# Reading a minibinder interface on a bacterial acyl-CoA thioesterase

The surface our binder covers is a patch of strands and loops on a bacterial acyl-CoA thioesterase, where hydrophobic side chains lie among charged ones. An 87-residue minibinder meets it with two helices and nearby loops.

The target sequence: MGSCIMAKKQPIQTCRITLQVPFHDLDPMQVVWHGNYYKYFDLARFELFHQSGIELYGLYKKTGLLLPITRTNCKHIASLSYGDEFTCTASLIEAHIKIVIDFEIRRIADNILCATARGEQVAVQMPEKELLLEIPEYIRHALDGTV

The starting binder: GLSRAEIVRIYAEYLADGVLVDIVFASATRQLRRLADEDPDQTEEERELYREALALAGADSEEEREAFERILRRLARVLEERERRRQ

In silico complex, binder last:
Amino acid sequence: MGSCIMAKKQPIQTCRITLQVPFHDLDPMQVVWHGNYYKYFDLARFELFHQSGIELYGLYKKTGLLLPITRTNCKHIASLSYGDEFTCTASLIEAHIKIVIDFEIRRIADNILCATARGEQVAVQMPEKELLLEIPEYIRHALDGTV
Amino acid sequence: GLSRAEIVRIYAEYLADGVLVDIVFASATRQLRRLADEDPDQTEEERELYREALALAGADSEEEREAFERILRRLARVLEERERRRQ
Repeated sequence: MGSCIMAKKQPIQTCRITLQVPFHDLDPMQVVWHGNYYKYFDLARFELFHQSGIELYGLYKKTGLLLPITRTNCKHIASLSYGDEFTCTASLIEAHIKIVIDFEIRRIADNILCATARGEQVAVQMPEKELLLEIPEYIRHALDGTV
Repeated sequence: GLSRAEIVRIYAEYLADGVLVDIVFASATRQLRRLADEDPDQTEEERELYREALALAGADSEEEREAFERILRRLARVLEERERRRQ
């Protein structure tokens, strides 16, 4: 008998938003089409950056910095139906070499876990199209600077 | 600050992962030129590995890019070994 030592990195910062399923997000089975989950993750991601003082479009306009998404995976656990209220929680895990954000979606009525996801982003400097191996310090400071 | 070994290793990892391939390859090539020029303590093995990798600059075949990745992995190991001995 052995124990499995599972080390889960504590998030640097967390942001939670509350959403309600609109009618047009449903598929023919009357549940949220799986592709719309990526939209919910994106809303939480933008708010996570925004609470850290980073408005992503303005960042690009001022500095030329892009933070493209390079990978997203999602695990679908339980469905969401029309009118369901749910939370989407974005948890910043890492922001040094790449940005890693974990997402969790929970239905509010019964607190059931509906989906989990992980997204990865890198920094690219425009107009040069230069991959930056470290997230710029001013970005890392803003994301790590919780009060 | 990233060490020379870390820089080379990270490019190799991105090349293996296959994300943003053209941007990664171009960025890696430019950075390898800087690293090759800036290290006064390079061994002969490192110089040969830099030379081999840079000979593939501008390559556009999958096979050549895979060769570039393999050379970077070897270079990263050699640089890590030297950095470990200096500490």

Nothing here is measured in a lab: structures and outcomes alike are computed. Each trial makes one mutation in the running best, initially the starting binder, and is compared with it.

## Both helices and the loop between them

Q: Binder Tyr14, in helix 1, rests against target Lys98, Val122 and Leu131. Should Y14W go into the affinity-maturation round?

A: No; it is predicted to undermine binding badly. Tryptophan reaches the same three residues, but binder Tyr11 loses its contact with target Leu131. The larger ring may crowd its neighbour off that leucine.

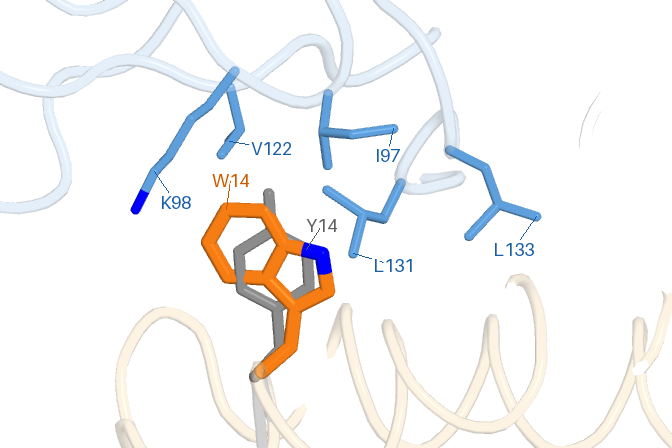
Y14W near target Lys98, Val122 and Leu131, with the old side chain gray, the new one orange and target residues blue. These views use one predicted model apiece and draw its polar contacts as dashes; the description keeps to bonds found in a majority of the models.

Q: Binder Ser27, in helix 2, lies against target Leu131 and hydrogen-bonds to its backbone. Judge the S27A variant: does predicted binding drop?

A: Yes, steeply. Alanine only grazes target Glu130 and Leu131, while binder Leu2 leaves target Ile97 and binder Tyr14 leaves target Lys98. Alanine has no hydroxyl, and the missing hydrogen bond probably helps hold the whole binder in position.

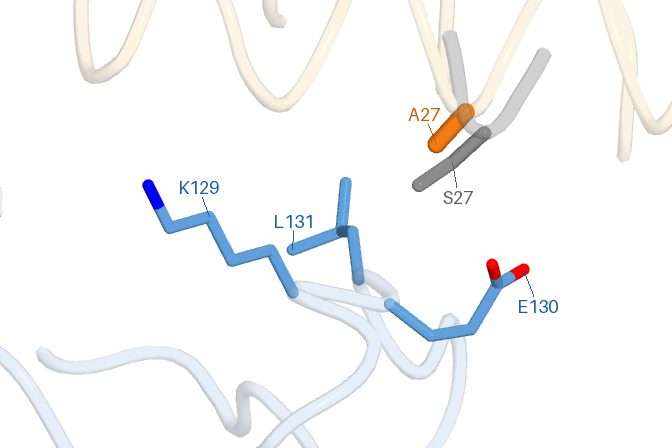
S27A beside target Lys129, Glu130 and Leu131.

Q: Binder Leu20, in the loop between the helices, sits on target Thr70. If the running best acquires L20W, which way would predicted binding move?

A: Downward, most likely. Tryptophan trades Thr70 for contact with target Pro68 and a hydrogen bond to the backbone of target Ile69, and binder Tyr14 loses target Lys98. The ring seems too large for leucine's place.

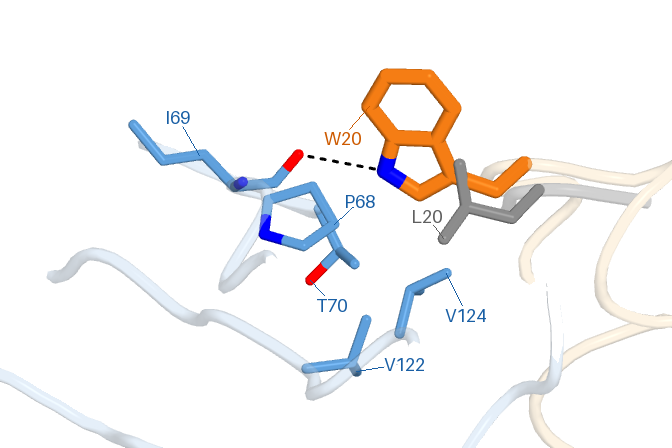
L20W with target Pro68, Ile69 and Thr70.

Q: Binder Asp17, in helix 1, forms a salt bridge with target Arg71. Does D17Y belong in the next round?

A: No; modelled binding is far weaker. Tyrosine lies against Arg71 without pairing with its charge, and binder Tyr14 again loses target Lys98. The lost charge and the added bulk are both candidates, and this trial cannot separate them.

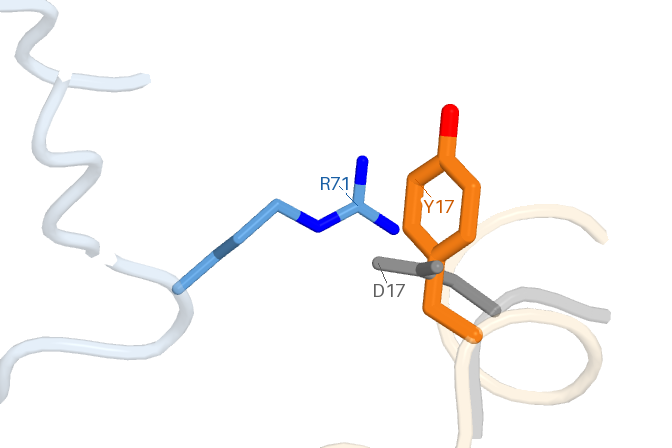
D17Y next to target Arg71.

## The amino-terminal loop and helix 1

Q: Binder Leu2, in the opening loop, touches target Ile97, Leu133 and Glu134. Consider L2V: does predicted binding fall?

A: Yes, it falls a long way. Valine keeps no steady contact with the target. It is still hydrophobic, but one carbon shorter, and apparently cannot reach the patch.

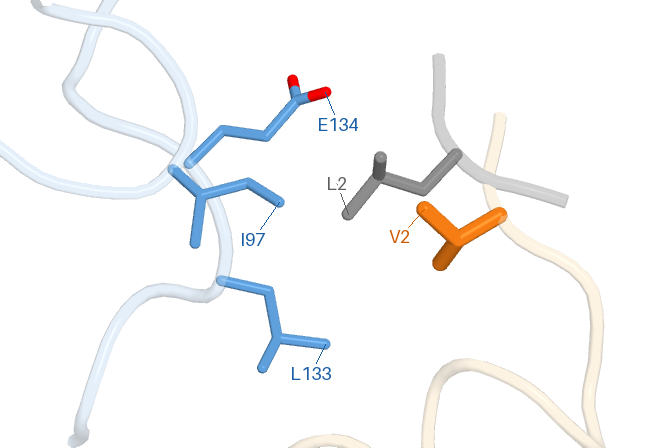
L2V with target Ile97, Leu133 and Glu134.

Q: Binder Tyr11, in helix 1, covers target Leu131 and Leu133. Suppose the running best takes on Y11V: where would predicted binding go?

A: Sharply downward, most likely. The binder can no longer be placed on the target with confidence, so there are no new contacts to read. Presumably valine is too small to span two leucines as the ring does.

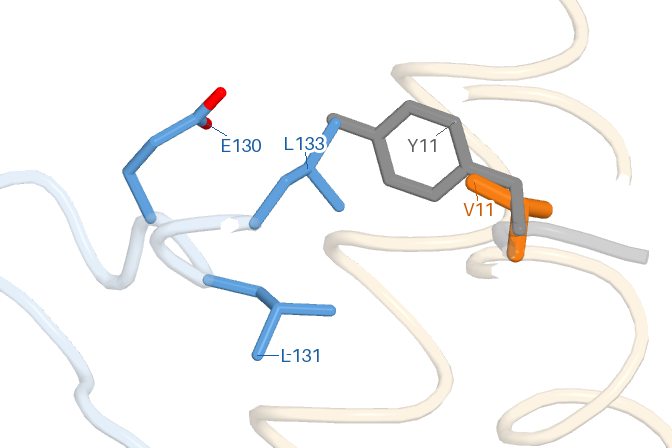
Y11V near target Leu131 and Leu133.

## Around the junction of the helices

Q: Binder Val21, at the start of helix 2, has no lasting contact with the target. Should V21P be taken forward?

A: Yes; it is predicted to boost binding, and it becomes the running best. Proline makes no steady contact either, and binder Tyr14 loses target Lys98, so these contacts do not explain the gain. Proline often suits a helix's first turn and may stiffen the junction. Notice, too, that losing the Lys98 contact need not be costly.

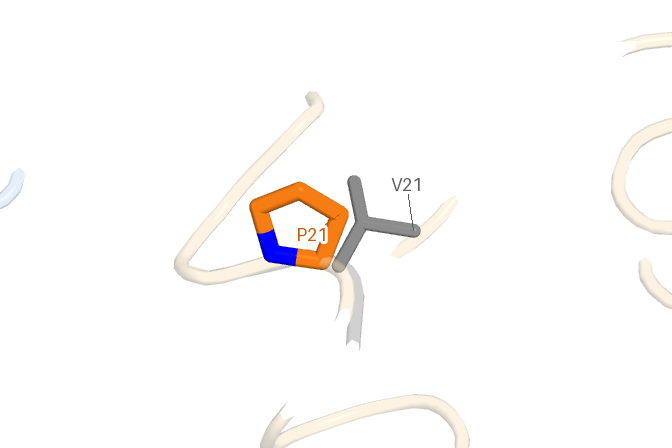
V21P, with no target residue close enough to be drawn.

Q: Binder Tyr14 now rests on target Val122 and Leu131. Judge Y14E: does predicted binding drop?

A: Yes, heavily. Glutamate forms a salt bridge with target Lys98 but gives up both hydrophobic contacts. Binder Val24, which touches target Leu131 in the running best, loses it too. An ion pair seems a poor exchange for a ring covering nonpolar surface.

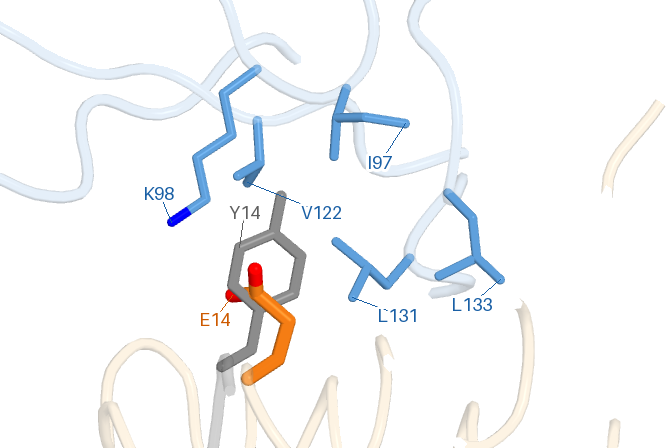
Y14E among target Lys98, Val122 and Leu131.

Q: In the running best, binder Asp17 only brushes target Arg71. With D17Q, in which direction would predicted binding move?

A: Probably nowhere; it stays about flat, and Asp17 is kept. Glutamine makes no steady target contact. The negative charge therefore looks dispensable here, which suggests that tyrosine's bulk was the earlier problem, although that trial preceded V21P.

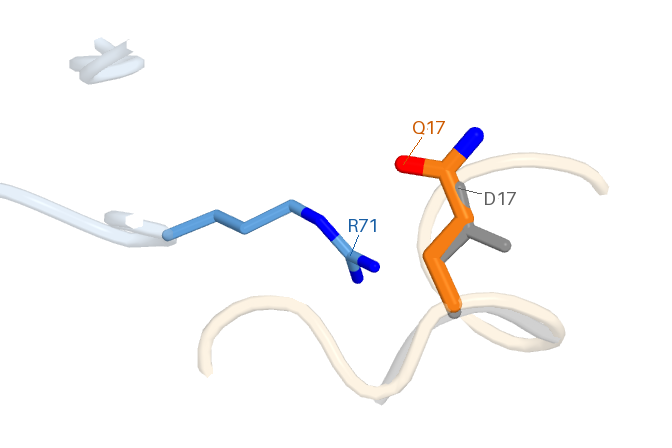
D17Q next to target Arg71.

## Along the target's Lys129 to Glu134 stretch

Q: Binder Ser27 still hydrogen-bonds to the backbone of target Leu131. Should S27L enter affinity maturation?

A: No; expected binding suffers greatly. Leucine touches Leu131 but cannot make the hydrogen bond, and binder Leu2, Tyr11 and Leu20 lose target Ile97, Leu131 and Thr70, respectively. Such scattered losses suggest that the larger side chain shifts the whole binder.

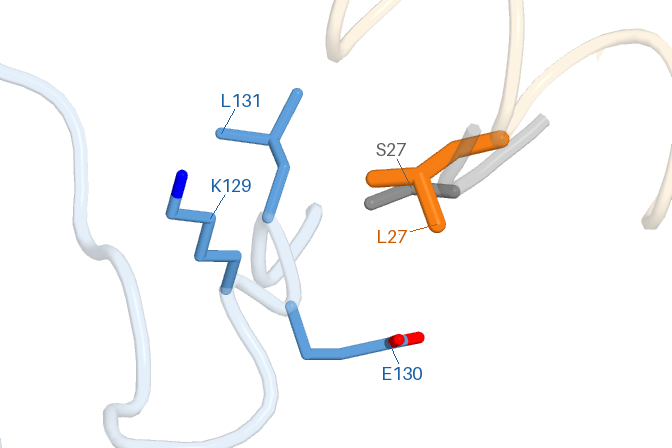
S27L beside target Lys129, Glu130 and Leu131.

Q: Binder Leu2 lies against target Ile97, Leu133 and Glu134. Weigh up its isomer, in L2I: does predicted binding drop?

A: Yes, it drops. Isoleucine keeps all three partners, yet binder Leu20 loses target Thr70 and binder Val24 loses target Leu131. Branching closer to the backbone may change how the binder settles, with effects some distance away.

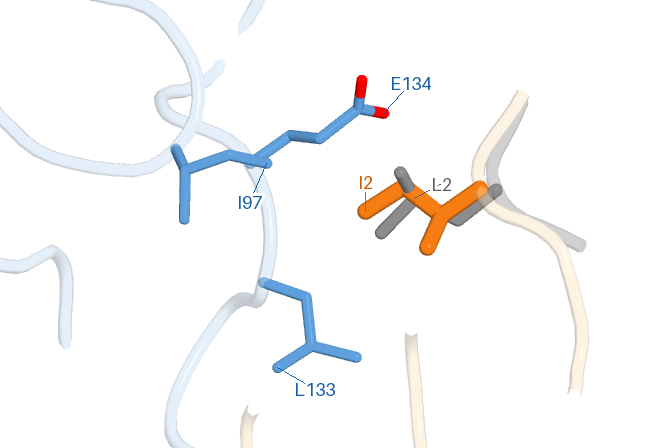
L2I with target Ile97, Leu133 and Glu134.

Q: Binder Arg30, in helix 2, makes a salt bridge with target Glu130. Imagine the running best with R30G: which way would predicted binding go?

A: Probably neither way, and the running best stands. Glycine has no steady contact with the target, so the bridge seems to add little. Ion pairs near water often do, because each partner is well solvated alone.

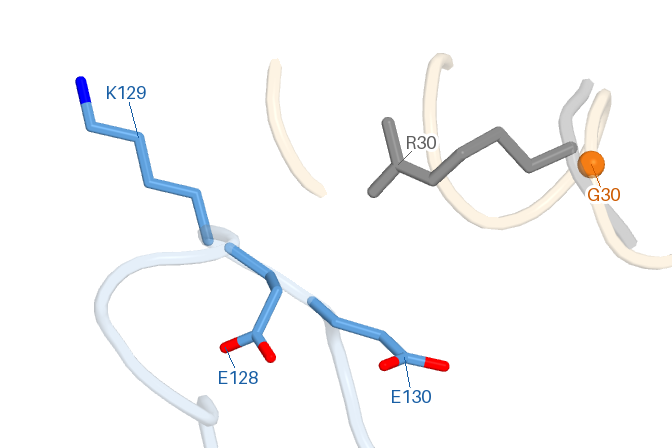
R30G near target Glu128, Lys129 and Glu130.

## The length of helix 1

Q: Binder Asp17 has just its faint contact with target Arg71. Does D17P earn a place in the next round?

A: No; it is predicted to weaken binding severely. Proline has no steady target contact, and binder Val24 loses target Leu131. Since glutamine is tolerated without a contact, the likely cause is the backbone: proline lacks an amide hydrogen and may distort the end of helix 1.

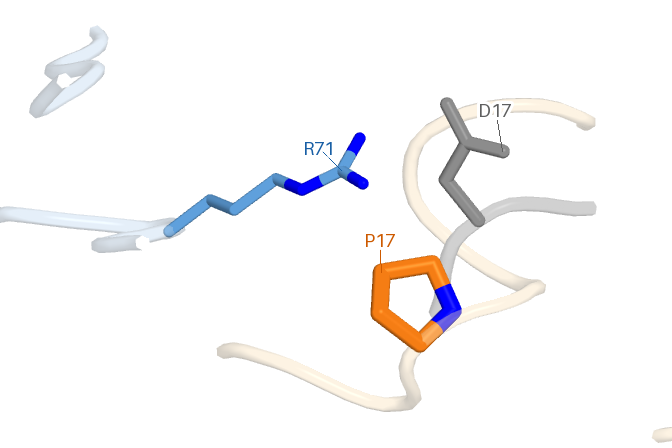
D17P next to target Arg71.

Q: The ring of binder Tyr14 covers target Val122 and Leu131. Assess Y14K: does predicted binding decline?

A: Yes, steeply. Lysine holds on to Leu131 but not Val122, and binder Val24 comes off Leu131. With tryptophan and both charges faring badly, this site appears to favor a ring of about tyrosine's size.

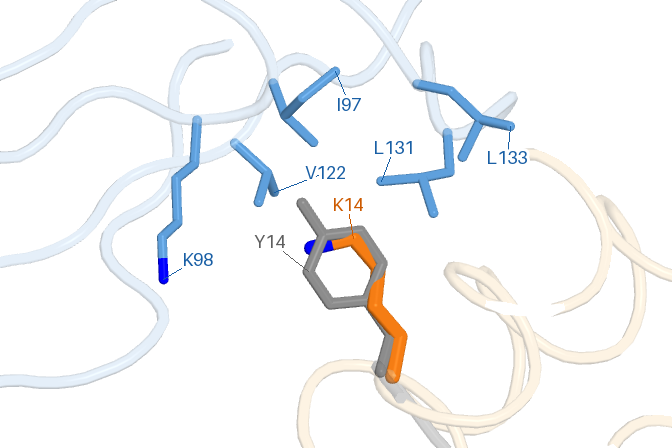
Y14K among target Lys98, Val122 and Leu131.

Q: Binder Ile7, in helix 1, leans on target Leu133. If the running best acquires I7R, where would predicted binding move?

A: Upward, most likely, and this becomes the running best, with Pro21 retained. Arginine still touches Leu133, and binder Gln31 gains a hydrogen bond to target Glu130. The arginine's carbon chain probably preserves the packing, while its charge may suit nearby target Glu134, though no salt bridge appears.

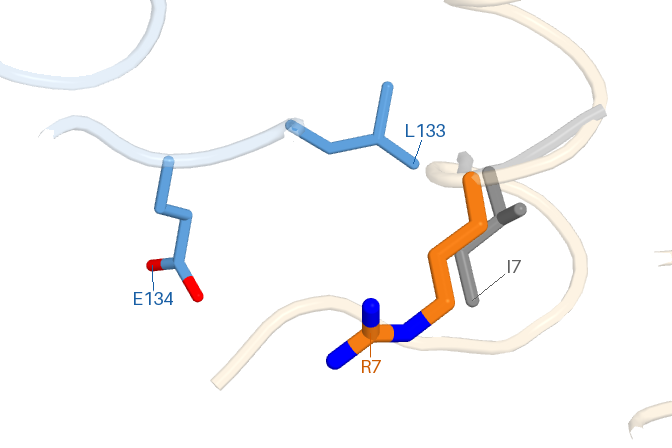
I7R beside target Leu133 and Glu134.

## The loops and the helix faces

Q: Binder Val19, in the connecting loop, sits on target Thr70. Should V19Y go forward into maturation?

A: No; computed binding is much weaker. Tyrosine keeps Thr70 and hydrogen-bonds to the backbone of target Ile69. Binder Tyr14 regains target Lys98, while binder Gln31 loses its bond to target Glu130. As at position 20, a large ring may displace the loop, whatever contacts it adds.

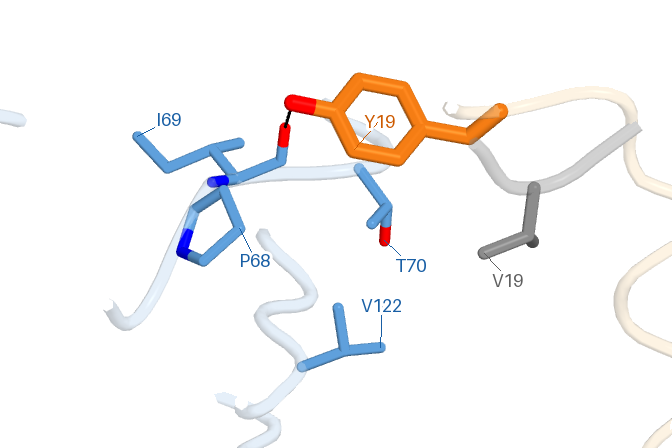
V19Y with target Pro68, Ile69 and Thr70.

Q: Binder Leu2 continues to touch target Ile97, Leu133 and Glu134. Judge L2R: does predicted binding drop?

A: Yes, by a wide margin. Arginine keeps Ile97 and forms a salt bridge with Glu134, but abandons Leu133. Binder Tyr14 picks up target Ile97, and binder Gln31 loses its hydrogen bond. Here too, an ion pair seems unable to replace a close hydrophobic fit.

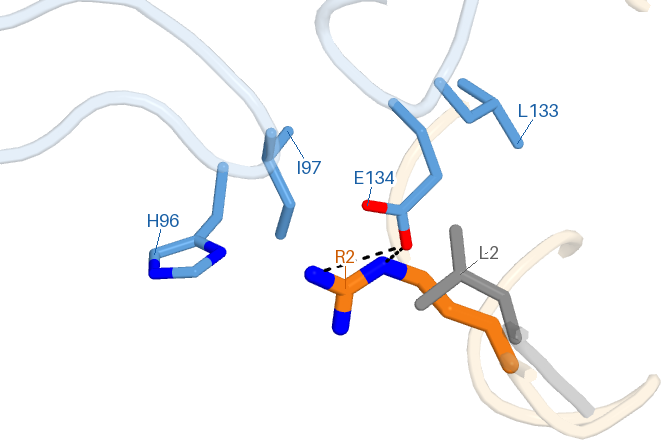
L2R with target Ile97, Leu133 and Glu134.

Q: Binder Ser27 both touches target Leu131 and bonds to its backbone. Given S27W, which way would predicted binding move?

A: Far downward, most likely. No confident arrangement of the complex emerges. There is probably no room for so large a ring where the helix approaches the target strand, and, as with alanine and leucine, the hydroxyl is gone.

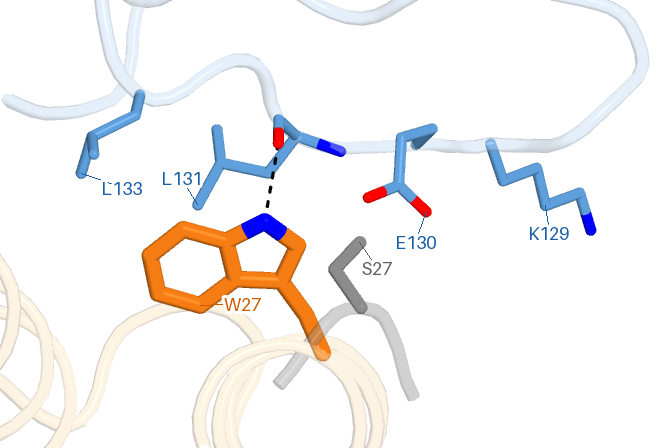
S27W near target Glu130, Leu131 and Leu133.

Q: Binder Arg7 lies along target Leu133. Should R7K go into the affinity-maturation round?

A: It is optional; predicted binding is about the same, and Arg7 stays. Lysine also lies on Leu133, so a long chain with a positive tip may be enough. Binder Gln31 loses its bond to target Glu130, which suggests that this bond is not the main source of the I7R gain.

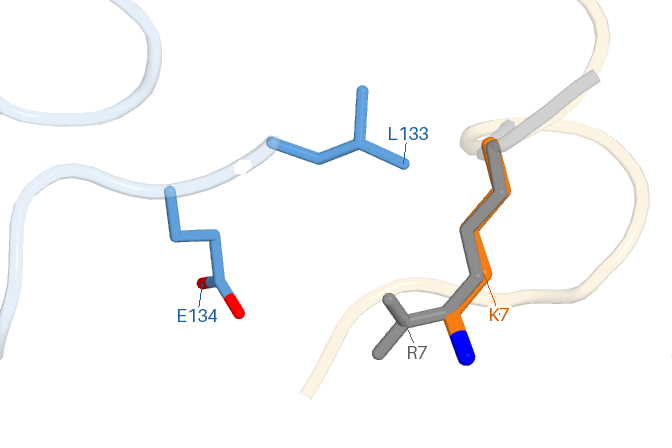
R7K beside target Leu133 and Glu134.

## The interface as a whole

The best design overall carries V21P and I7R. Its modelled interface is confident, and it is predicted to bind far better than the starting binder.

Its sequence: GLSRAERVRIYAEYLADGVLPDIVFASATRQLRRLADEDPDQTEEERELYREALALAGADSEEEREAFERILRRLARVLEERERRRQ

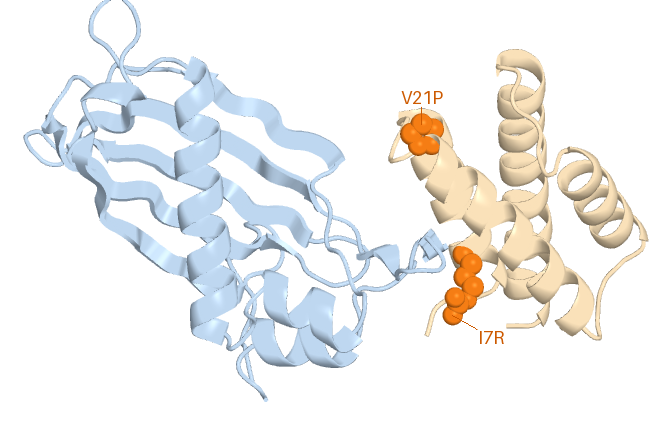
The whole final complex, with the target pale blue, the binder pale orange and the side chains that differ from the start as orange spheres.

So what does this target want? The predictions favor close coverage of its hydrophobic residues: binder Leu2 on target Ile97 and Leu133, binder Tyr11 across target Leu131 and Leu133, and binder Tyr14 on target Val122 and Leu131. They favor a small hydrogen-bonding side chain, serine, at binder position 27, against the backbone of target Leu131. Over target Thr70, they prefer binder Val19 and Leu20 to large rings.

Around that core, the predictions favor proline at binder position 21 and arginine or lysine at 7, while the charges at 17 and 30 appear optional. They argue against shortening or rebranching Leu2, shrinking Tyr11, enlarging Tyr14, replacing Ser27 with a hydrophobic residue, putting tyrosine or proline at 17, and trading hydrophobic packing at 2 or 14 for a charge.